# Nanobody mutations against a small GTPase from Leotiomycetes

The target was a small monomeric GTPase from Leotiomycetes, or possibly one domain of it: MSTSSRNKNDAQRGQRPDFSRIVLIGDNGSGKTALITRFIFNTFPPPSTNSSSTPKRHRTQRVISSQPCIIELVEAEPQPLASRDGNVNEEIVKEIANADAVVLVYSICGLRWHPLHCEIETERDEWWKMPLEGVKRFAGLVRDEEEGDGREGDDEDEVVMMVLGCQKDREHLRIVREERGRDLAAELGCGFAEVEVQSGCEDINAVIDSLVMHVRERRRRRAECSFCKETALPAPTTGFWERILRR

The starting binder was a 125-residue nanobody (VHH): QVQLVESGGGSVQAGGSLRLSCAASGRNIFIEQMAWFRQAPGKERENVAVIDVLEGSTYYAESVKGRFTISRDNAKNTVYLQMNSLKPEDTAVYYCAADNTVGPLSTDPDEYDYWGQGTQVTVSS

The predicted pose of the binder on its target:
Amino acid sequence: MSTSSRNKNDAQRGQRPDFSRIVLIGDNGSGKTALITRFIFNTFPPPSTNSSSTPKRHRTQRVISSQPCIIELVEAEPQPLASRDGNVNEEIVKEIANADAVVLVYSICGLRWHPLHCEIETERDEWWKMPLEGVKRFAGLVRDEEEGDGREGDDEDEVVMMVLGCQKDREHLRIVREERGRDLAAELGCGFAEVEVQSGCEDINAVIDSLVMHVRERRRRRAECSFCKETALPAPTTGFWERILRR
Amino acid sequence: QVQLVESGGGSVQAGGSLRLSCAASGRNIFIEQMAWFRQAPGKERENVAVIDVLEGSTYYAESVKGRFTISRDNAKNTVYLQMNSLKPEDTAVYYCAADNTVGPLSTDPDEYDYWGQGTQVTVSS
């Protein structure tokens, strides 16, 4: 390891960045765009953008746990499975199927235009359920994709998943107590966090760090399982990252 | 669901050592931190040690600093508590706990969603 890199990559011990695709799924107004804007550009509030028809993709590089990672954030349309014409949006289903991690986003303040919320006579003390019902629907979608593929002999083969409560900077408007979101995540067997991104990037950075490290652990477990069954080359993610980064 | 299984408890003379293990298993394992708690007869459950299972940072209660060491083996999804220089006051049921929430390390038992059955540690004389 005495090859001098001419002071360009002194912190890198001959490692190429790994790659993590993180798909964010949540209803409009849940805070997805603000999360991405803070993480990618370190600004707030997000630019006014319309992402209802096409998922947004943002890619950046970070060093996480002393290893560089190319991180791709994909902002998924809240209704990707059915268009207004009733057609299934297969591109969003493909994004979920190819994700390394899926983040199920809701607002702790609730959704002003949620379909169930259009019934104004709903009791206010039950409004907290509506953002979490959306999360449950999306979690079910992610699980259905996994059941279609790899469940044989590998209990730890499921995609990394997290429930994320956003807009904590608006605590005075909260309708979903933290315990409710945390309990749902525990029931689903996935991670949990609440974040605010108005004042800085510390919360979203901690979330992304956690997700990438869990993706790396899942890959290590899969590689060890492959190695036990046969003499295997490095996991497919190595070839994928080299293809992504080739010039 | 995550299941936690403790092992390694038992009886030992004062000044002795024990090593507790806590293995986590389940389908969708997402764990941010693991902790040991203990409860002596007639007392409330108290935190002993906490570890961030991904980055490895730790916290120890003052009563065990320098004597107990919490460590991890992520390949086995297992956390250990090495207990040295044991005292009769360390006699308790020791519980393993795990938490799925991103955030700072917590000593509050109400913030842990997963719990083991507990293992008895008895330090005599």

Residues are numbered sequentially along each chain, without an antibody numbering scheme. The site combined the target's strands around Val160 and Phe192 with helical surfaces around Ala186 and His214. The nanobody's CDR1 lay against Glu158, Val160 and His214, CDR2 against Met213 and His214, and CDR3 against Ala186 and Phe192.

No affinity experiments support what follows; the structures and outcomes are all computed predictions. Each candidate was compared with the baseline, the best design up to that point.

## Glutamate 111 to arginine

Changing glutamate 111 to arginine in CDR3 was predicted to be beneficial. The glutamate had no stable target contact, and the arginine only grazed the target's Arg182. Elsewhere, framework Asn77 gained a hydrogen bond to the target's Arg221. These contacts explain little, although a positive charge may have suited the target's nearby Glu178. This candidate became the baseline.

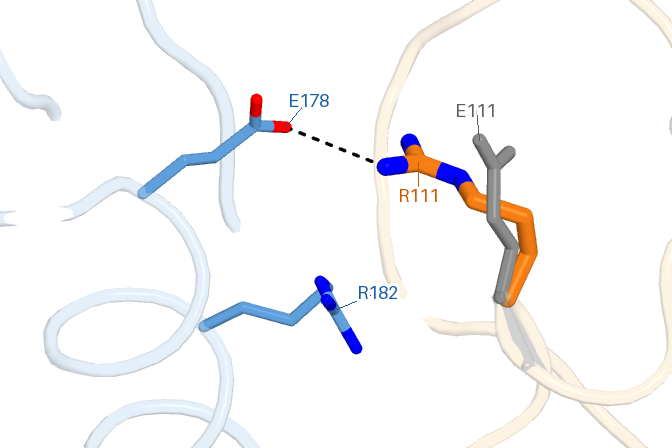
Glutamate 111 to arginine, with the old side chain in gray, the new one in orange and the target's Glu178 and Arg182 in blue. In every panel, a dashed line is a polar contact in that particular model; a bond that most other predictions lack is treated as absent in the text.

## Asparagine 100 to lysine

For asparagine 100 to lysine, also in CDR3, the predicted effect was negative. Asn100 had hydrogen-bonded to the target's Cys190 backbone and paired backbone to backbone with Phe192. Lysine merely brushed that stretch, and the binder's Asn77 and Asp113 lost contacts too. The longer side chain probably fitted poorly where the chains ran so close. Asparagine stayed.

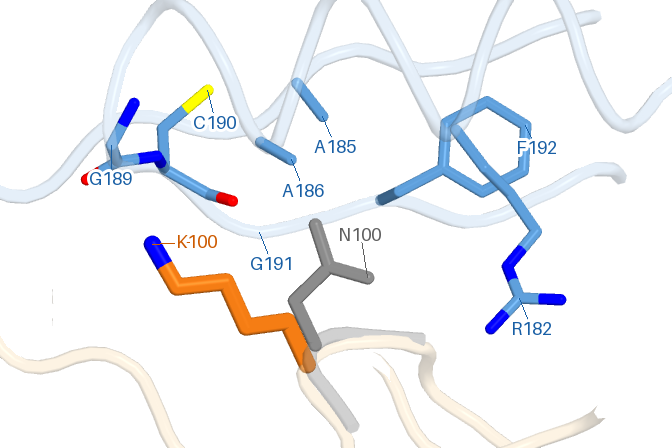
Asparagine 100 to lysine, near the target's Cys190, Gly191 and Phe192.

## Phenylalanine 30 to isoleucine

In CDR1, phenylalanine 30 to isoleucine was predicted to be strongly deleterious. The ring had rested against the target's Val160, Met162, Cys190, Gly191 and His214. Isoleucine no longer reached Val160 or Met162, and the pose shifted, bringing the binder's Val102 onto Met162. Hydrophobicity alone was apparently insufficient without the ring's size and shape. The mutation was dropped.

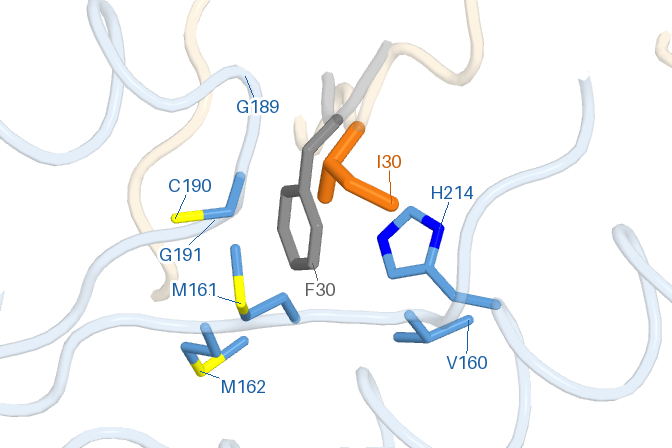
Phenylalanine 30 to isoleucine, among the target's Val160, Met162, Cys190, Gly191 and His214.

## Threonine 101 to tryptophan

Threonine 101 to tryptophan had a large negative predicted effect. This CDR3 threonine had packed against the target's Phe192, but with tryptophan the complex could not be modelled confidently. The rigid indole may have been too bulky, though there were no reliable contacts to confirm it. The baseline was unchanged.

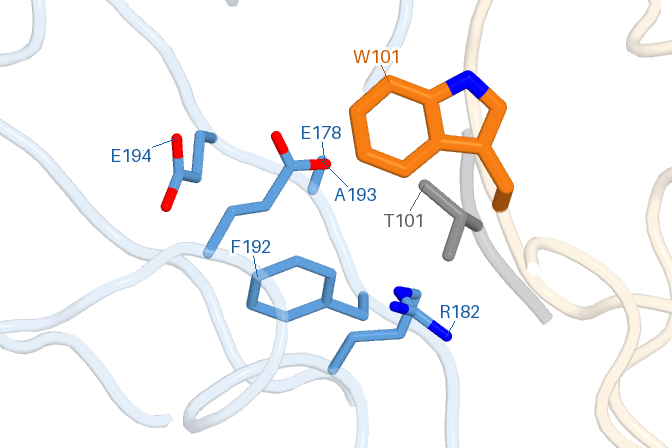
Threonine 101 to tryptophan, beside the target's Glu178, Arg182 and Phe192.

## Phenylalanine 30 to glutamine

The predicted effect of phenylalanine 30 to glutamine was strongly negative. Glutamine touched the target's Val160, Met161 and His214 and hydrogen-bonded to the Met161 backbone, but gave up Met162, Cys190 and Gly191. The pose moved, leaving the binder's Arg27 near the like-charged target Arg143. A new hydrogen bond seemed a poor exchange for aromatic packing, and phenylalanine was retained.

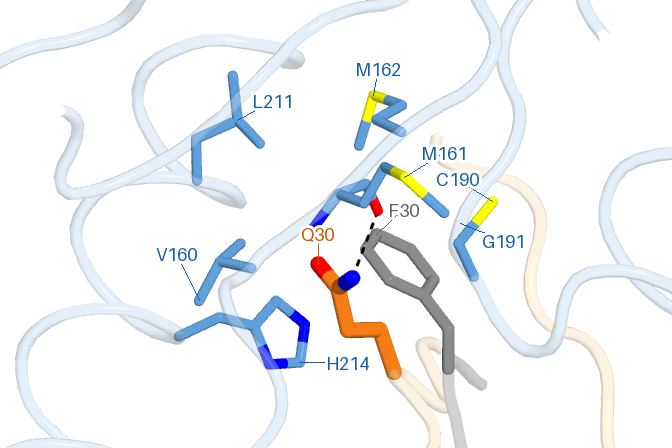
Phenylalanine 30 to glutamine, with the target's Val160, Met161, Met162 and His214.

## Aspartate 113 to proline

Aspartate 113 to proline, in CDR3, had a positive predicted effect. In the baseline, the aspartate formed a salt bridge with the target's Arg182 but also sat close to the negatively charged Asp183. Proline shed both interactions and kept the packing on Ala186, while the binder's Arg27 picked up a contact with the target's Asp155. Relieving the repulsion plausibly outweighed losing the salt bridge. Pro113 joined Arg111 in the baseline.

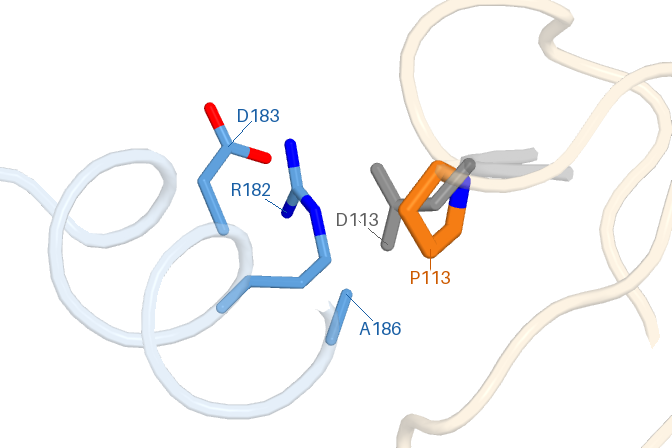
Aspartate 113 to proline, facing the target's Arg182, Asp183 and Ala186.

## Aspartate 99 to serine

The candidate carrying aspartate 99 to serine was predicted to benefit from the mutation. Neither side chain at this CDR3 position made a lasting target contact, but the neighboring Asn100 gained a hydrogen bond to the target's Arg182 backbone. The effect was presumably indirect, through the loop's shape or its reduced negative charge. Ser99 was carried forward with Arg111 and Pro113.

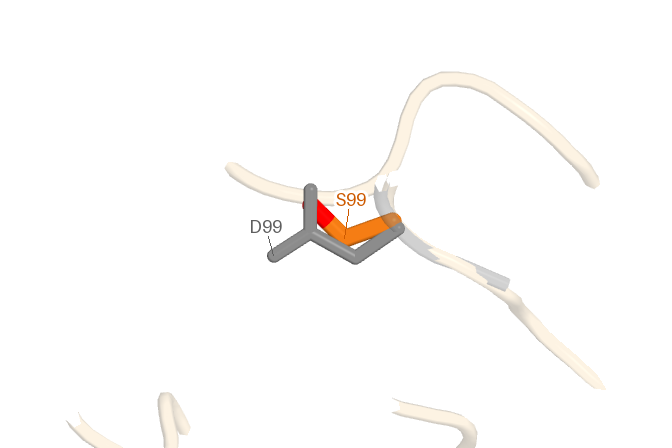
Aspartate 99 to serine, with no target residue close enough to be drawn.

## Phenylalanine 30 to aspartate

Phenylalanine 30 to aspartate was predicted to be highly deleterious. The ring's packing around the target's Val160, Met162 and His214 gave way to a model with no dependable binding mode. A short carboxylate would cover little of that largely nonpolar patch and would be costly to remove from water. The baseline stood.

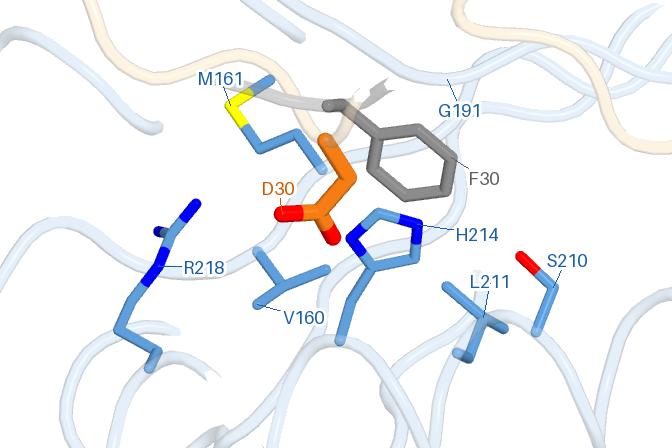
Phenylalanine 30 to aspartate, laid onto the baseline's pose near the target's Val160, Gly191 and His214.

## Asparagine 100 to aspartate

With asparagine 100 to aspartate, the predicted effect was large and negative. The main-chain pairing with the target's Phe192 survived, but the hydrogen bonds to the Arg182 and Cys190 backbones and the packing on Ala186 disappeared. The binder's Asn77 also lost its bond to the target's Arg221. Asparagine's amide can donate hydrogen bonds to backbone carbonyls, whereas the similarly sized carboxylate cannot, which likely explains the loss. Asn100 remained.

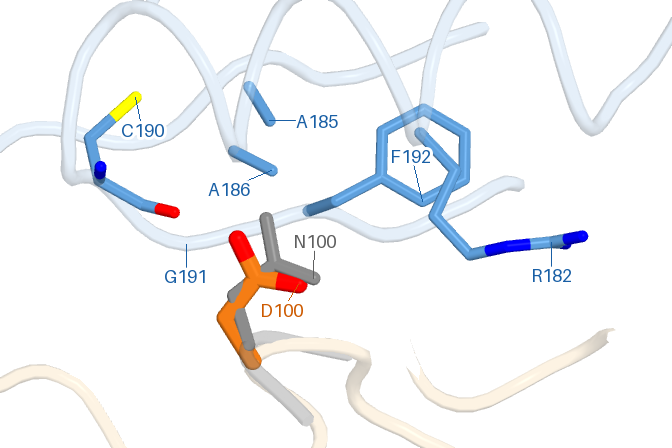
Asparagine 100 to aspartate, near the target's Arg182, Ala186, Cys190 and Phe192.

## Tyrosine 114 to histidine

Tyrosine 114 to histidine, at the end of CDR3, was predicted to be neutral. Histidine still lay against the target's Ala186 but lacked tyrosine's hydrogen bond to that residue's backbone. The binder's Asn28 gained packing on the target's Gly189. The lost bond apparently mattered little or was offset, and the baseline kept tyrosine.

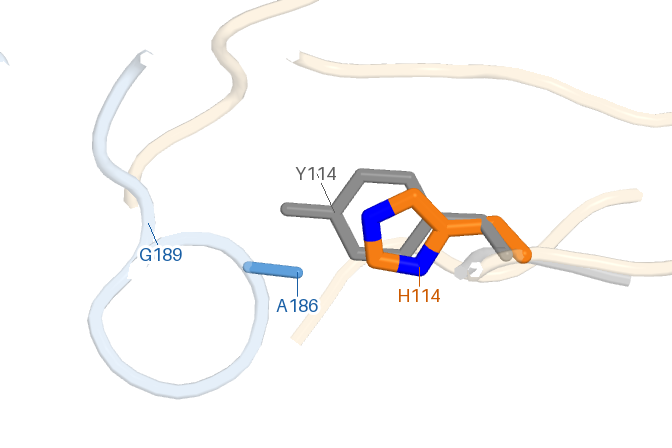
Tyrosine 114 to histidine, beside the target's Ala186 and Gly189.

## Leucine 54 to isoleucine

In CDR2, leucine 54 to isoleucine made no appreciable predicted difference. Both isomers packed against the target's Met213 and His214, suggesting that this helical surface accepted either branching pattern. Leucine stayed in the baseline.

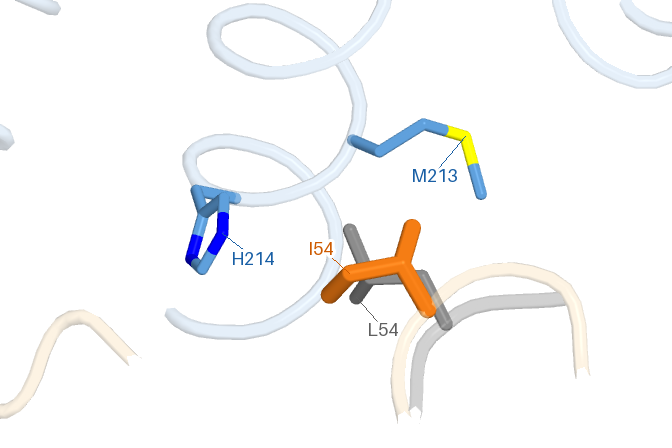
Leucine 54 to isoleucine, against the target's Met213 and His214.

## Tyrosine 114 to valine

The predicted effect of tyrosine 114 to valine was neutral. Valine lost tyrosine's packing and hydrogen bond at the target's Ala186 and found no steady replacement. Meanwhile, the binder's Arg27 formed a salt bridge with the target's Glu147, and Asn28 touched Gly189. Together with the histidine result, this suggested that position 114 contributed little, although the CDR1 gains may have compensated. The mutation was not adopted.

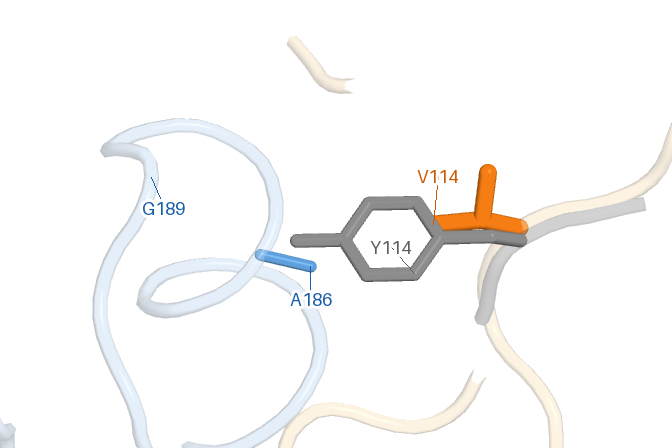
Tyrosine 114 to valine, near the target's Ala186 and Gly189.

## Threonine 101 to glutamine

Threonine 101 to glutamine was predicted to be neutral. Glutamine preserved the packing on the target's Phe192, leaned against Arg182, and hydrogen-bonded to Glu178 and Arg182. CDR1 gained some packing as well. However, the binder's Arg111 lost the salt bridge it had by then formed with the target's Glu178, so gains and losses may have cancelled. Threonine was kept.

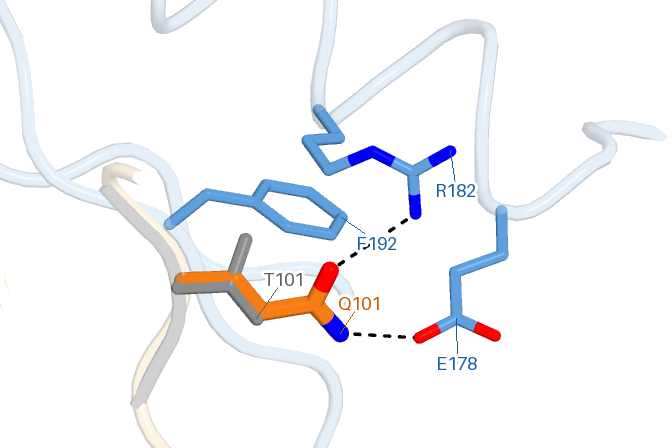
Threonine 101 to glutamine, with the target's Glu178, Arg182 and Phe192.

## Phenylalanine 30 to arginine

For phenylalanine 30 to arginine, the prediction was strongly deleterious. Arginine touched the target's Val160, Gly189, Cys190 and His214 and hydrogen-bonded to the Glu158 and Val159 backbones. It lost Met162 and Gly191, though, and brought a positive charge near Arg221. The binder's Asn77 and Val102 each lost an interaction too. Like the earlier replacements, it seemed unable to fill the patch as the ring did, and it was set aside.

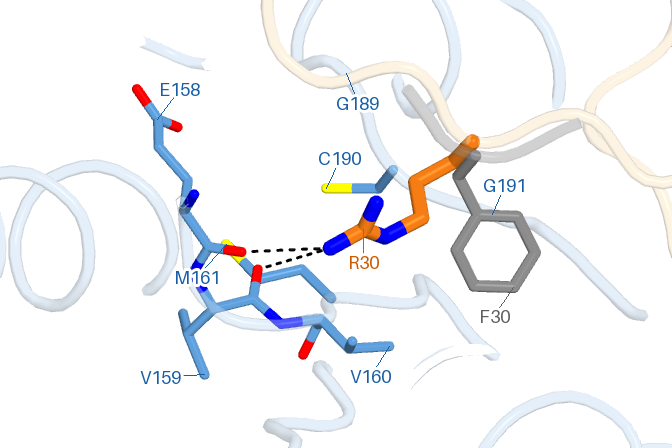
Phenylalanine 30 to arginine, among the target's Glu158, Val159, Val160 and Cys190.

## Proline 113 to tyrosine

Proline 113 to tyrosine left predicted binding about the same. Tyrosine maintained the contact with the target's Ala186 and added packing on Asp183. That such different uncharged residues performed alike suggested the earlier gain came from removing aspartate, more than from proline's rigidity. The baseline retained proline.

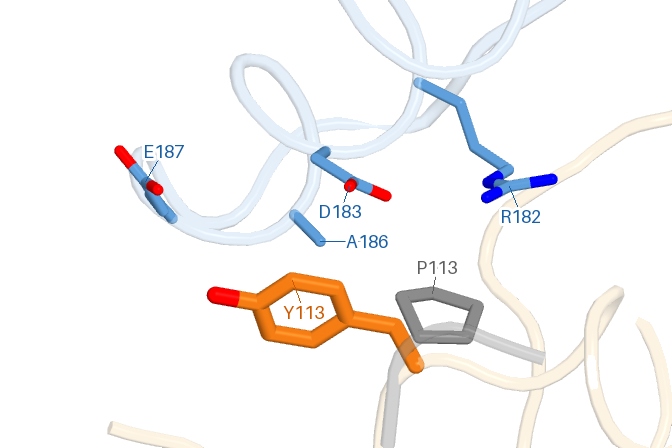
Proline 113 to tyrosine, facing the target's Asp183 and Ala186.

## The resulting design

The best design combined aspartate 99 to serine, glutamate 111 to arginine and aspartate 113 to proline. It was predicted to be far better than the start, and its interface was modelled with confidence.

Its sequence was: QVQLVESGGGSVQAGGSLRLSCAASGRNIFIEQMAWFRQAPGKERENVAVIDVLEGSTYYAESVKGRFTISRDNAKNTVYLQMNSLKPEDTAVYYCAASNTVGPLSTDPDRYPYWGQGTQVTVSS

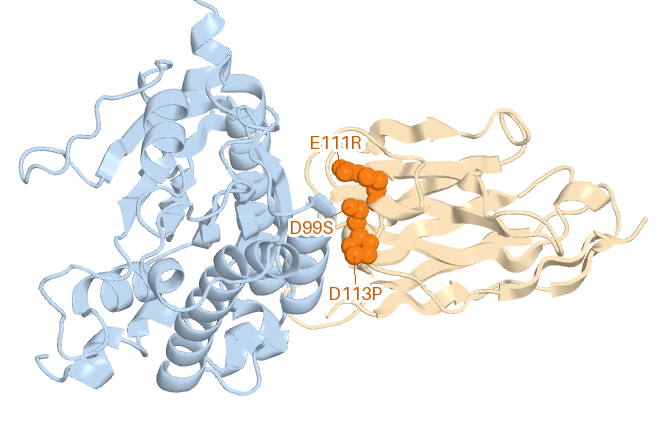
The final complex, with the target in pale blue, the binder in pale orange and the side chains that differ from the start as orange spheres.

## What the predictions favor against this target

The predictions favored keeping the binder's Phe30 and Asn100 as anchors. Position 30 called for an aromatic ring across the target's Val160, Met162 and His214, and the aliphatic, polar and charged replacements tried all fared far worse. Position 100 called for a compact, neutral amide able to bond to the target's Arg182 and Cys190 backbones. Main-chain bonds from Asn100 and Val102 to the target's Phe192 completed this modelled core. Binder contacts from Arg27 and Asn28 to Glu158, and from Glu32 to Ser210 and His214, persisted but were not tested by mutation.

Every predicted gain removed an acidic residue from CDR3. The favored choices were serine at 99, arginine at 111, which ended up paired with the target's Glu178 despite the nearby Arg182, and an uncharged residue at 113 beside the target's Asp183. Position 54 accepted leucine or isoleucine, 101 accepted threonine or glutamine, and 114 tolerated histidine or valine. The predictions argued against losing the ring at 30, placing a charge at 100, putting tryptophan at 101, or restoring the acids at 99, 111 and 113.